The target is a YbaB/EbfC family DNA-binding protein from Catellatospora.

Target sequence: MPPTVDRDANAALRARFDEVHARYTHLRENVGELQRQLAGLEVSLASPDGTVTVVVGARGQLLRLKLHERAYAAHRPDRLAELITQTTRKAEQAAAEATAELVARAVPGETGVPELLRGGDLGALLRRHDETMGYREA

Starting nanobody, numbered sequentially along the chain: EVQLVESGGGLVQPGGSLRLSCTASGMDVSGATMGWYRQAPGNQRELAATINSDGITNYADSVKGRFTISRDKNTVYLQMNSLKPEDTAVYYCHLLLRRSVTLRDFYWGQGTQVTVSS

A model of the two together, with the target as the first chain:
């Protein structure tokens, strides 16, 4: 119930502040969800023969290493160590890709490419942006 | 136990064709994305083609129009036409299952060699 309805300049400025605030709040919520998703990210990758499985988190940190019971029969120690190292490096790459995907979903381009812009919403966003820039002249 | 078994690699002359296949076993693949990565000597592994459970395909620009990926349940195929020497690589079948937004399971095969030379 703001008492300033009849003040066009104040109403426009308040509307801009409300819009900026809403966008900031939405971004902050997305960052919070991103942080929770990154904290819970687990990428599991199995070696081709199934004898080694690694699980890594968002930073590529090793969370778990599983060796199948047949791993020692299938590999000499130096080959098993190489397989573990190779599997871990691939898991780190997969985690980097997963992290990038989560970041892109959380912050899909604040300058004009949020998820709502597909299917024509880009036109609406651009028109709103142009109106904001244009009212400076008034 | 999940296994990916590839076949179909070999030696072929430039302009020739090969068909790779990969069969997944040991899991329900109905929600999985399957595909092919390749790795040439001295290079990083790169994506060649994928197909998701809805049949939607994705191709690297370098193979678009020459390679066709297809899928019959738990088997994925890569038809490679008009092969060039730069297609020489080890081709790896890969499977990705997203159990949730944050839980991702990756599998791949041992690889099959494709060599394109005159």
């Amino acid at each position: 119930m703001p008492p300033t309805v009849d003040r066009d300049a104040n109403a426009a400025l308040r509307a801009r502040f409300d819009e900026v605030h809403a966008r900031y709040t939405h971004l902050r919520e997305n960052v919070g969800e991103l942080q929770r998703q990154l904290a819970g990210l687990e990428v599991s990758l199995a070696s081709p023969d199934g004898t080694v499985t690694v699980v890594v988190g968002a930073r590529g940190q090793l969370l778990r290493l599983k060796l199948h019971e047949r791993a020692y029969a299938a590999h000499r120690p130096d080959r098993l160590a190489e397989l573990i190292t190779q599997t871990t490096r691939k898991a780190e790459q997969a985690a980097a890709e997963a992290t990038a995907e989560l970041v892109a979903r959380a912050v899909p381009g604040e300058t004009g490419v949020p998820e709502l812009l597909r299917g024509g919403d880009l036109g609406a966003l651009l028109r709103r942006h142009d109106e904001t820039m244009g009212y400076r002249e008034a | 136990e999940v296994q990916l078994v590839e076949s179909g690699g070999g030696l072929v002359q430039p302009g020739g064709s090969l068909r790779l296949s990969c069969t997944a076993s040991g899991m329900d693949v109905s929600g999985a994305t399957m595909g092919w990565y390749r790795q040439a000597p001295g290079n990083q592994r790169e994506l060649a083609a994928t197909i998701n459970s809805d049949g939607i395909t994705n191709y690297a620009d370098s193979v678009k129009g020459r390679f066709t990926i297809s899928r019959d349940k738990n088997t994925v195929y890569l038809q490679m036409n008009s092969l060039k020497p730069e297609d020489t690589a080890v081709y790896y079948c890969h499977l990705l299952l997203r159990r949730s937004v944050t839980l991702r399971d990756f599998y791949w095969g041992q690889g099959t060699q494709v060599t394109v030379s005159s």

All structures and binding changes described here were predicted by computation, and none was measured.

## Trial 1: R104E

The starting nanobody was the first template, the best design so far on which substitutions were made. R104E reversed a charge in its CDR3 loop. R104 made backbone hydrogen bonds with target E42 and S44, packed against target V43 and A98, and formed a salt bridge with target E101 near the like-charged target R105.

Following R104E, the binder was predicted to bind far less tightly, and no reliable pose emerged. A negative charge beside target E101 probably turned attraction into repulsion.

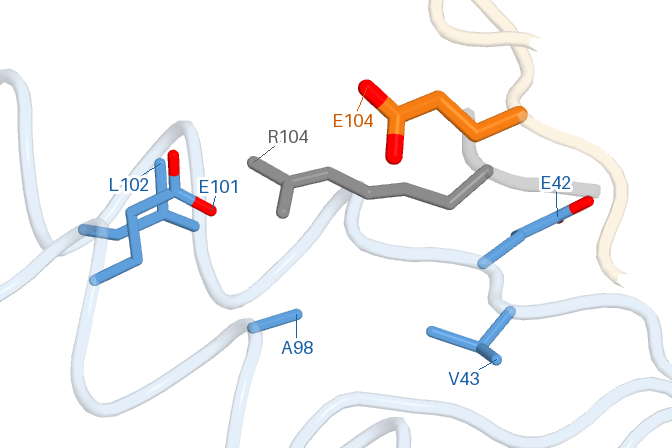
R104E laid onto the template's pose, with the old side chain gray, the new one orange, and target residues including V43, A98 and E101 blue. Here and below, any dashes link polar atoms that lie close in one sampled model; only those that persist from model to model count as bonds in the text.

## Trial 2: D105E

D105E lengthened an acidic CDR3 side chain that only grazed target S44. The variant showed much poorer predicted binding.

E105 rested against target S44, but binder R45 lost its packing with target K90, as did binder T102 with target G40. The extra methylene may have disturbed how the nanobody sat.

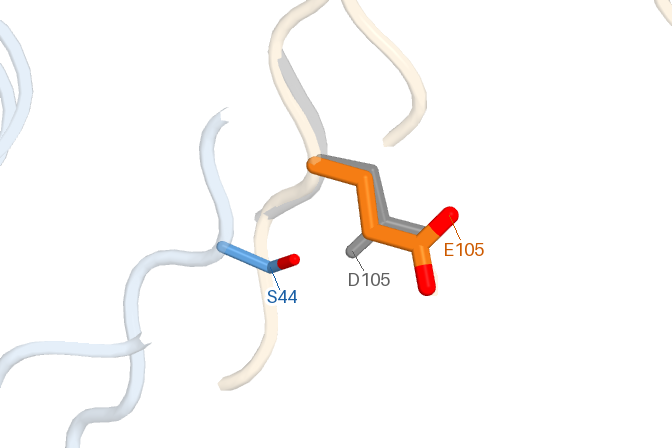
D105E beside target S44.

## Trial 3: V29S

V29S put a small polar residue in CDR1, replacing a valine with no lasting target contact. For this variant, the modelled interface bound about as well as before, and the template kept V29.

S29 made no stable contact either, so the position probably lay too far from the target to matter much.

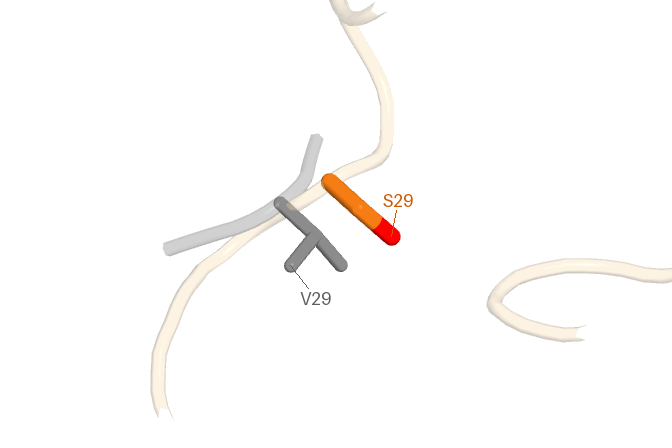
V29S, with no target residue near enough to draw.

## Trial 4: V29S + L97F

V29S returned alongside L97F, which enlarged a CDR3 side chain. Neither original residue touched the target consistently. Following V29S + L97F, the binder was expected to bind far more weakly.

No dependable pose was found. Since V29S alone had changed little, L97F was the likelier cause. Target contacts did not explain the loss, though the ring may have crowded the binder's own loop.

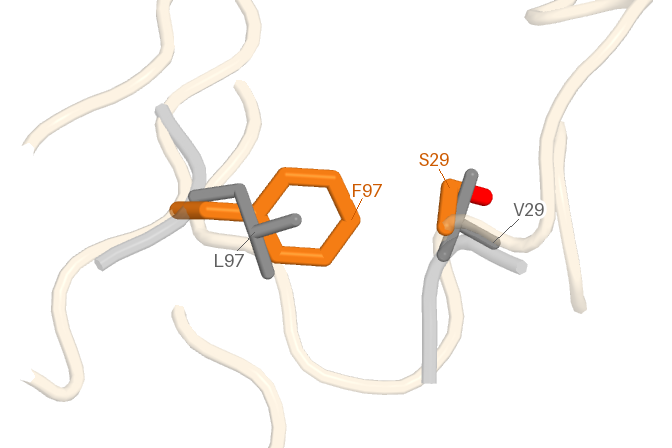
V29S + L97F laid onto the template's pose, with no target residue close enough to show.

## Trial 5: T102S + L103M

T102S + L103M made two conservative changes in CDR3. T102 packed against target Q37 and G40 and shared a backbone hydrogen bond with target E42, on which binder L103 rested. The variant showed much poorer computed binding.

S102 kept the backbone bond and hydrogen-bonded to the backbone of target Q37, while M103 still touched target E42. The threonine's packing was gone, as was that of binder R45 against target K90. Losing threonine's methyl group may have loosened the fit, but neither substitution was tested alone.

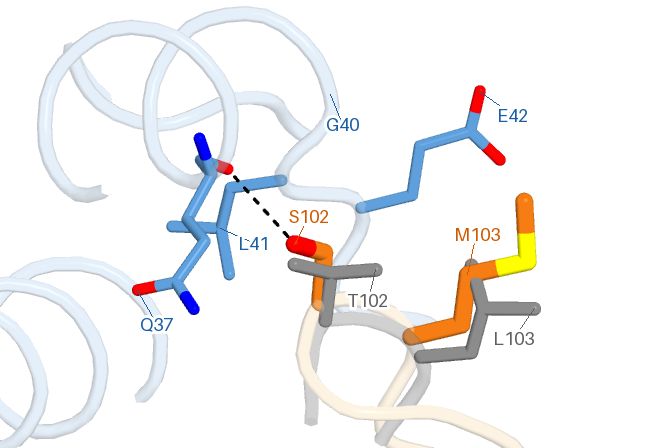
T102S + L103M with target Q37, G40, L41 and E42.

## Trial 6: F106E

F106E exchanged an aromatic CDR3 residue for an acid. F106 lay against target V43, L45 and A94, and made backbone hydrogen bonds with target S44 and A46. For this variant, the interface was predicted to bind far worse.

The binder could not be placed reliably. A carboxylate is costly to strip of water, and this nonpolar patch probably offered nothing in return.

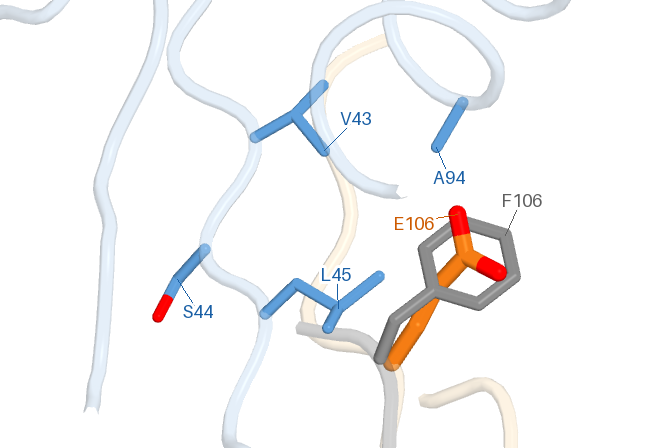
F106E laid onto the template's pose, near target V43, S44, L45 and A94.

## Trial 7: L103G + R104K

L103G + R104K removed the side chain resting on target E42 and shortened the one paired with target E101. Following these substitutions, predicted binding was far weaker.

There was no trustworthy pose to inspect. Glycine may have made the segment too flexible to pair with the target's strand, and lysine, although still positive, lacks arginine's broad, flat hydrogen-bonding group. Either change could have been responsible.

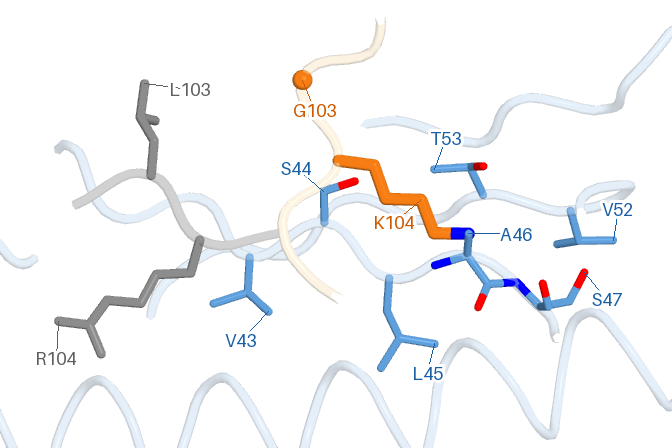
L103G + R104K laid onto the template's pose, with target residues including V43, S44, L45 and A46.

## Trial 8: V101P

V101P introduced proline at a CDR3 position that only brushed target Q37, L102 and R105. The variant showed better predicted binding and became the template.

P101 itself lightly touched target Q37 and L102, but the pose shifted. Binder H94 gained a hydrogen bond and packing with target E97, and binder L96 also settled against that glutamate. In exchange, binder R104 lost its packing with target A98, and target A46 lost its backbone bond to binder F106 and its packing with binder Y107. Proline restricts the backbone, so it may have favored a loop shape that met the target's helix better.

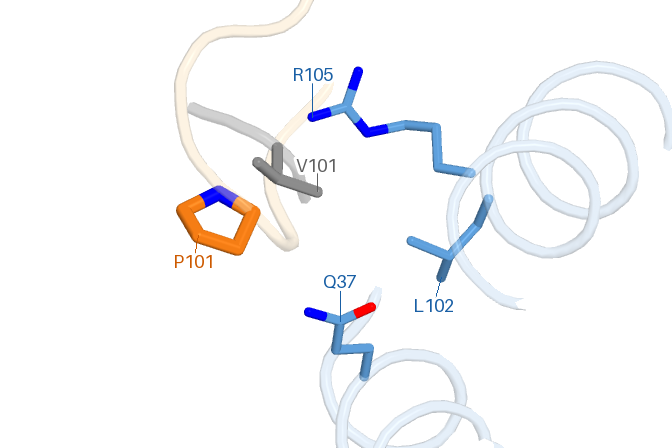
V101P with target Q37, L102 and R105.

## Trial 9: R98I

R98I removed a charge from CDR3. R98 had formed a salt bridge with target E101 in the starting design, but now lay against target R105 despite their like charges. For the R98I variant, the modelled interface bound far worse.

No convincing pose remained. Arginines can stack on one another, and target E101 may have offset their repulsion. A short, branched hydrocarbon probably suited these charged surroundings poorly.

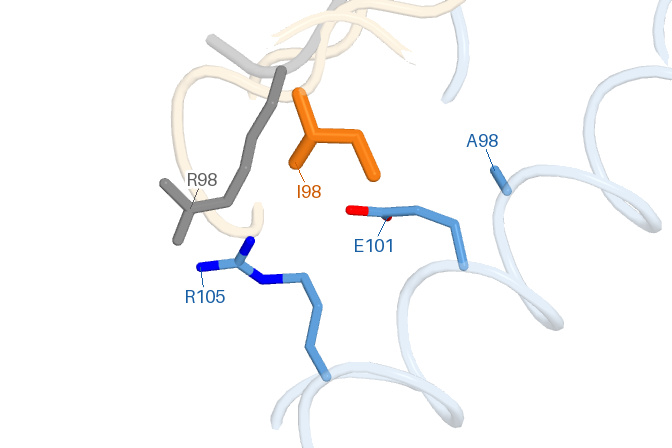
R98I laid onto the template's pose, near target A98, E101 and R105.

## Trial 10: T33R + D105H

T33R + D105H changed a CDR1 residue that skimmed target E97 and E101, and the aspartate that grazed target S44. Following this pair, the binder was predicted to bind less tightly.

It adopted a different pose, in which H105 packed against target V43 and R33 found no stable partner. Placing arginine near acidic residues had thus produced no salt bridge. The rearrangement may explain the loss, but could not be assigned to either substitution.

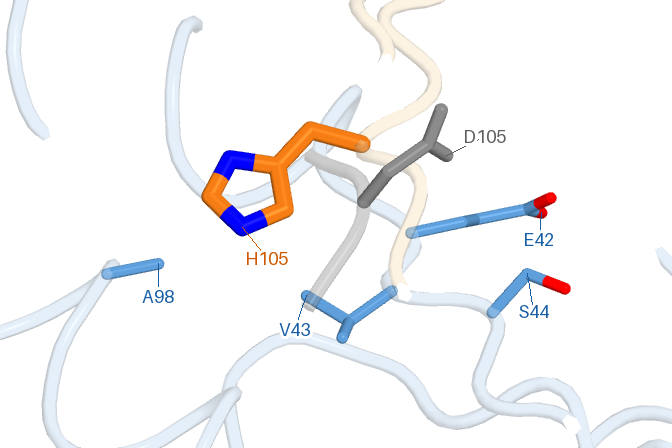
D105H with target E42, V43, S44 and A98.

## Trial 11: L96I + R104K

L96I + R104K preserved chemical character while altering shape. L96 lay across target E97, A98 and E101, while R104 touched target V43 and retained its salt bridge and backbone bonds. The variant showed far poorer predicted binding.

Its placement was uncertain. Isoleucine branches nearer the backbone and may have fitted the target's helix badly. R104K had now appeared in two large losses, but never alone, so its share remained unknown.

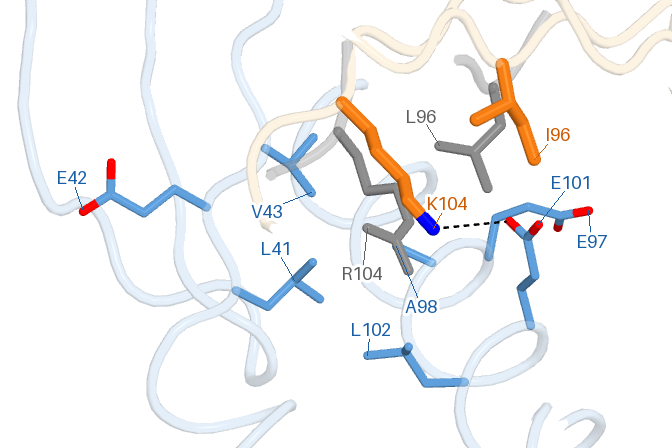
L96I + R104K with target residues including V43, E97, A98 and E101.

## Trial 12: D105N

D105N replaced the aspartate at the edge of target S44 with a neutral amide of similar size. For this variant, the interface was computed to bind far worse.

No reliable pose was obtained, and the aspartate's slight contact did not explain such sensitivity. Together with D105E, this suggested that both its charge and its length mattered, perhaps in shaping CDR3.

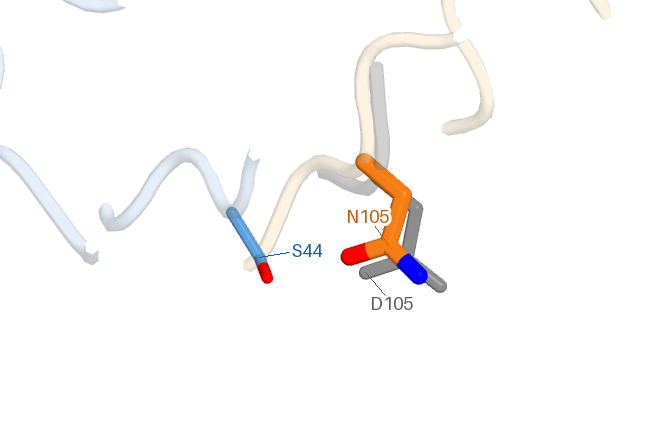
D105N laid onto the template's pose, beside target S44.

## Trial 13: S100G + R104Y

S100G + R104Y changed a CDR3 serine with no lasting target contact and the arginine near target V43, E101 and R105. Following these substitutions, the binder was predicted to bind more tightly, and both joined V101P in the template.

Y104 kept the backbone bonds to target E42 and S44, packed against target L41, V43, A98 and E101, and hydrogen-bonded to that glutamate. Binder T102 gained a hydrogen bond to the backbone of target G40. Tyrosine plausibly filled the space between strand and helix while avoiding repulsion from target R105. G100 made no stable contact but might have eased the turn before P101, so the gain belonged to the pair.

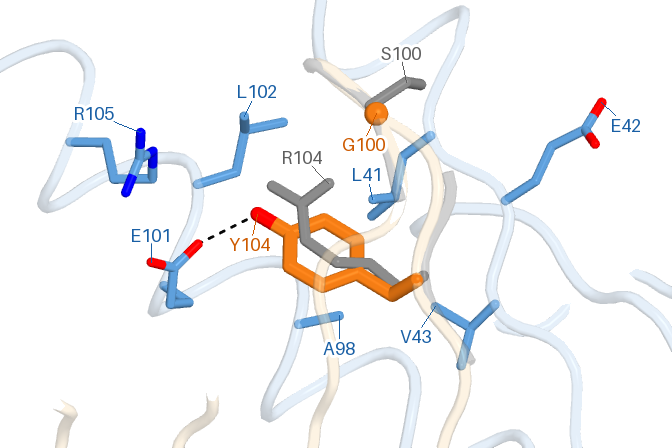
S100G + R104Y with target residues including L41, V43, A98, E101 and R105.

## Trial 14: L96F + Y104L

L96F + Y104L enlarged the leucine on target E97, A98 and E101 and replaced the tyrosine spanning target L41, V43, A98 and E101. The variant showed much weaker modelled binding.

It gave no credible pose. Leucine lacks tyrosine's reach and hydroxyl, while phenylalanine may have crowded the helix. Their effects could not be separated.

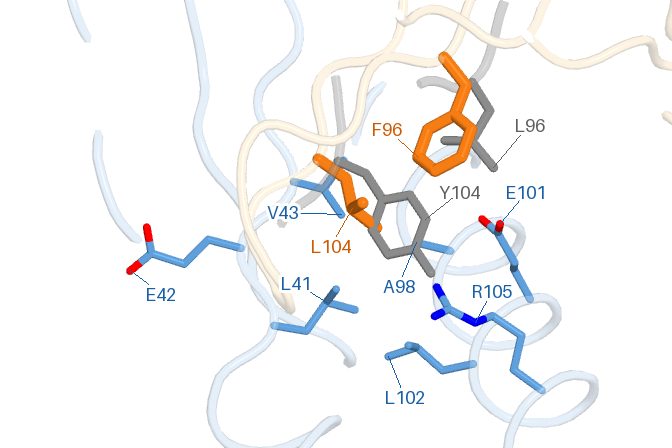
L96F + Y104L with target residues including L41, V43, A98 and E101.

## Trial 15: T50D + Y104W

T50D + Y104W altered a CDR2 threonine that brushed target E97 and the tyrosine hydrogen-bonded to target E101. For this variant, the interface was expected to bind far worse.

The pose was again unresolved. D50 may have repelled target E97, tryptophan may have been too bulky, or both.

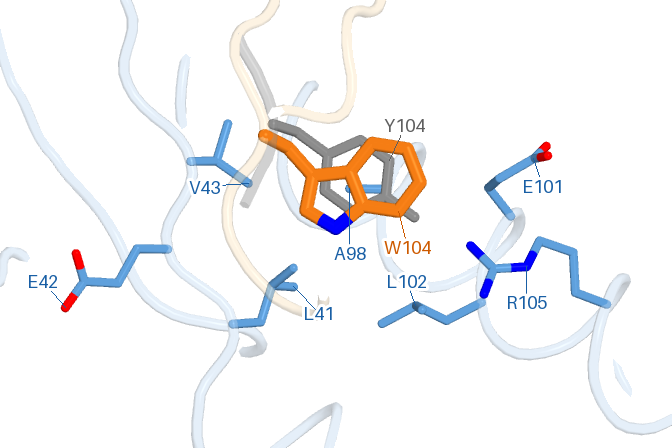
Y104W with target residues including L41, V43, A98 and E101.

## Trial 16: D54E

D54E lengthened a CDR2 acid that had no persistent target contact. Following D54E, the binder was predicted to bind about as tightly as the template, which stayed unchanged.

E54 likewise found no partner on the target, which probably explains the small effect.

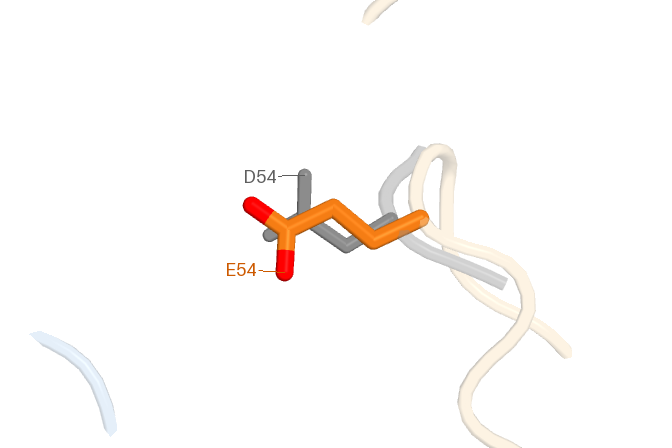
D54E, with no target residue near enough to draw.

## The final design and the target's preferences

The best design carried S100G + V101P + R104Y. It was predicted to bind far better than the starting nanobody, and its interface was modelled with confidence.

Final sequence: EVQLVESGGGLVQPGGSLRLSCTASGMDVSGATMGWYRQAPGNQRELAATINSDGITNYADSVKGRFTISRDKNTVYLQMNSLKPEDTAVYYCHLLLRRGPTLYDFYWGQGTQVTVSS

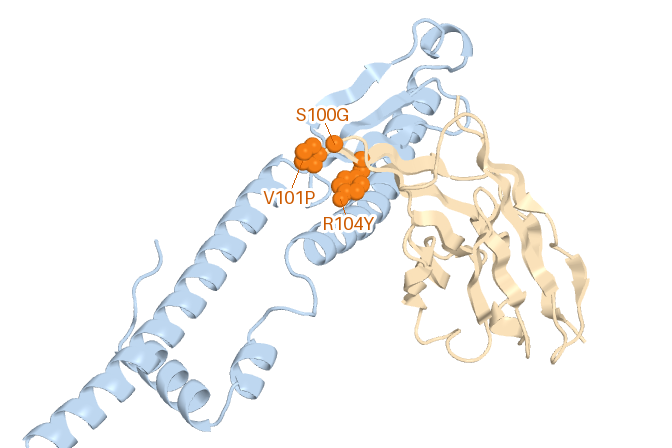
The final complex, with the target pale blue, the binder pale orange and the side chains that differ from the start as orange spheres.

The predictions favor a CDR3 whose backbone pairs with target E42 and S44 through binder positions 102, 104 and 106, preceded by G100 and P101. The preferred side chains are threonine at 102 against target Q37 and G40, leucine at 103 on target E42, tyrosine at 104 to combine packing with a hydrogen bond to target E101, and phenylalanine at 106 on target L45 and A94.

Along the target's helix, the favored design uses nonpolar binder L96 for packing, binder H94 and Y37 for hydrogen bonds to target E97, and binder R98 against target R105. Framework residues R45 and W108 add contacts with target K90 and L45, respectively.

The predictions argue against acids at binder positions 104 and 106, isoleucine at 98, and replacing binder D105 despite its slight contact. Less certainly, because the substitutions came in pairs, they disfavor larger rings at binder positions 96 and 97, trimming 102 or 103, and lysine, leucine or tryptophan at 104.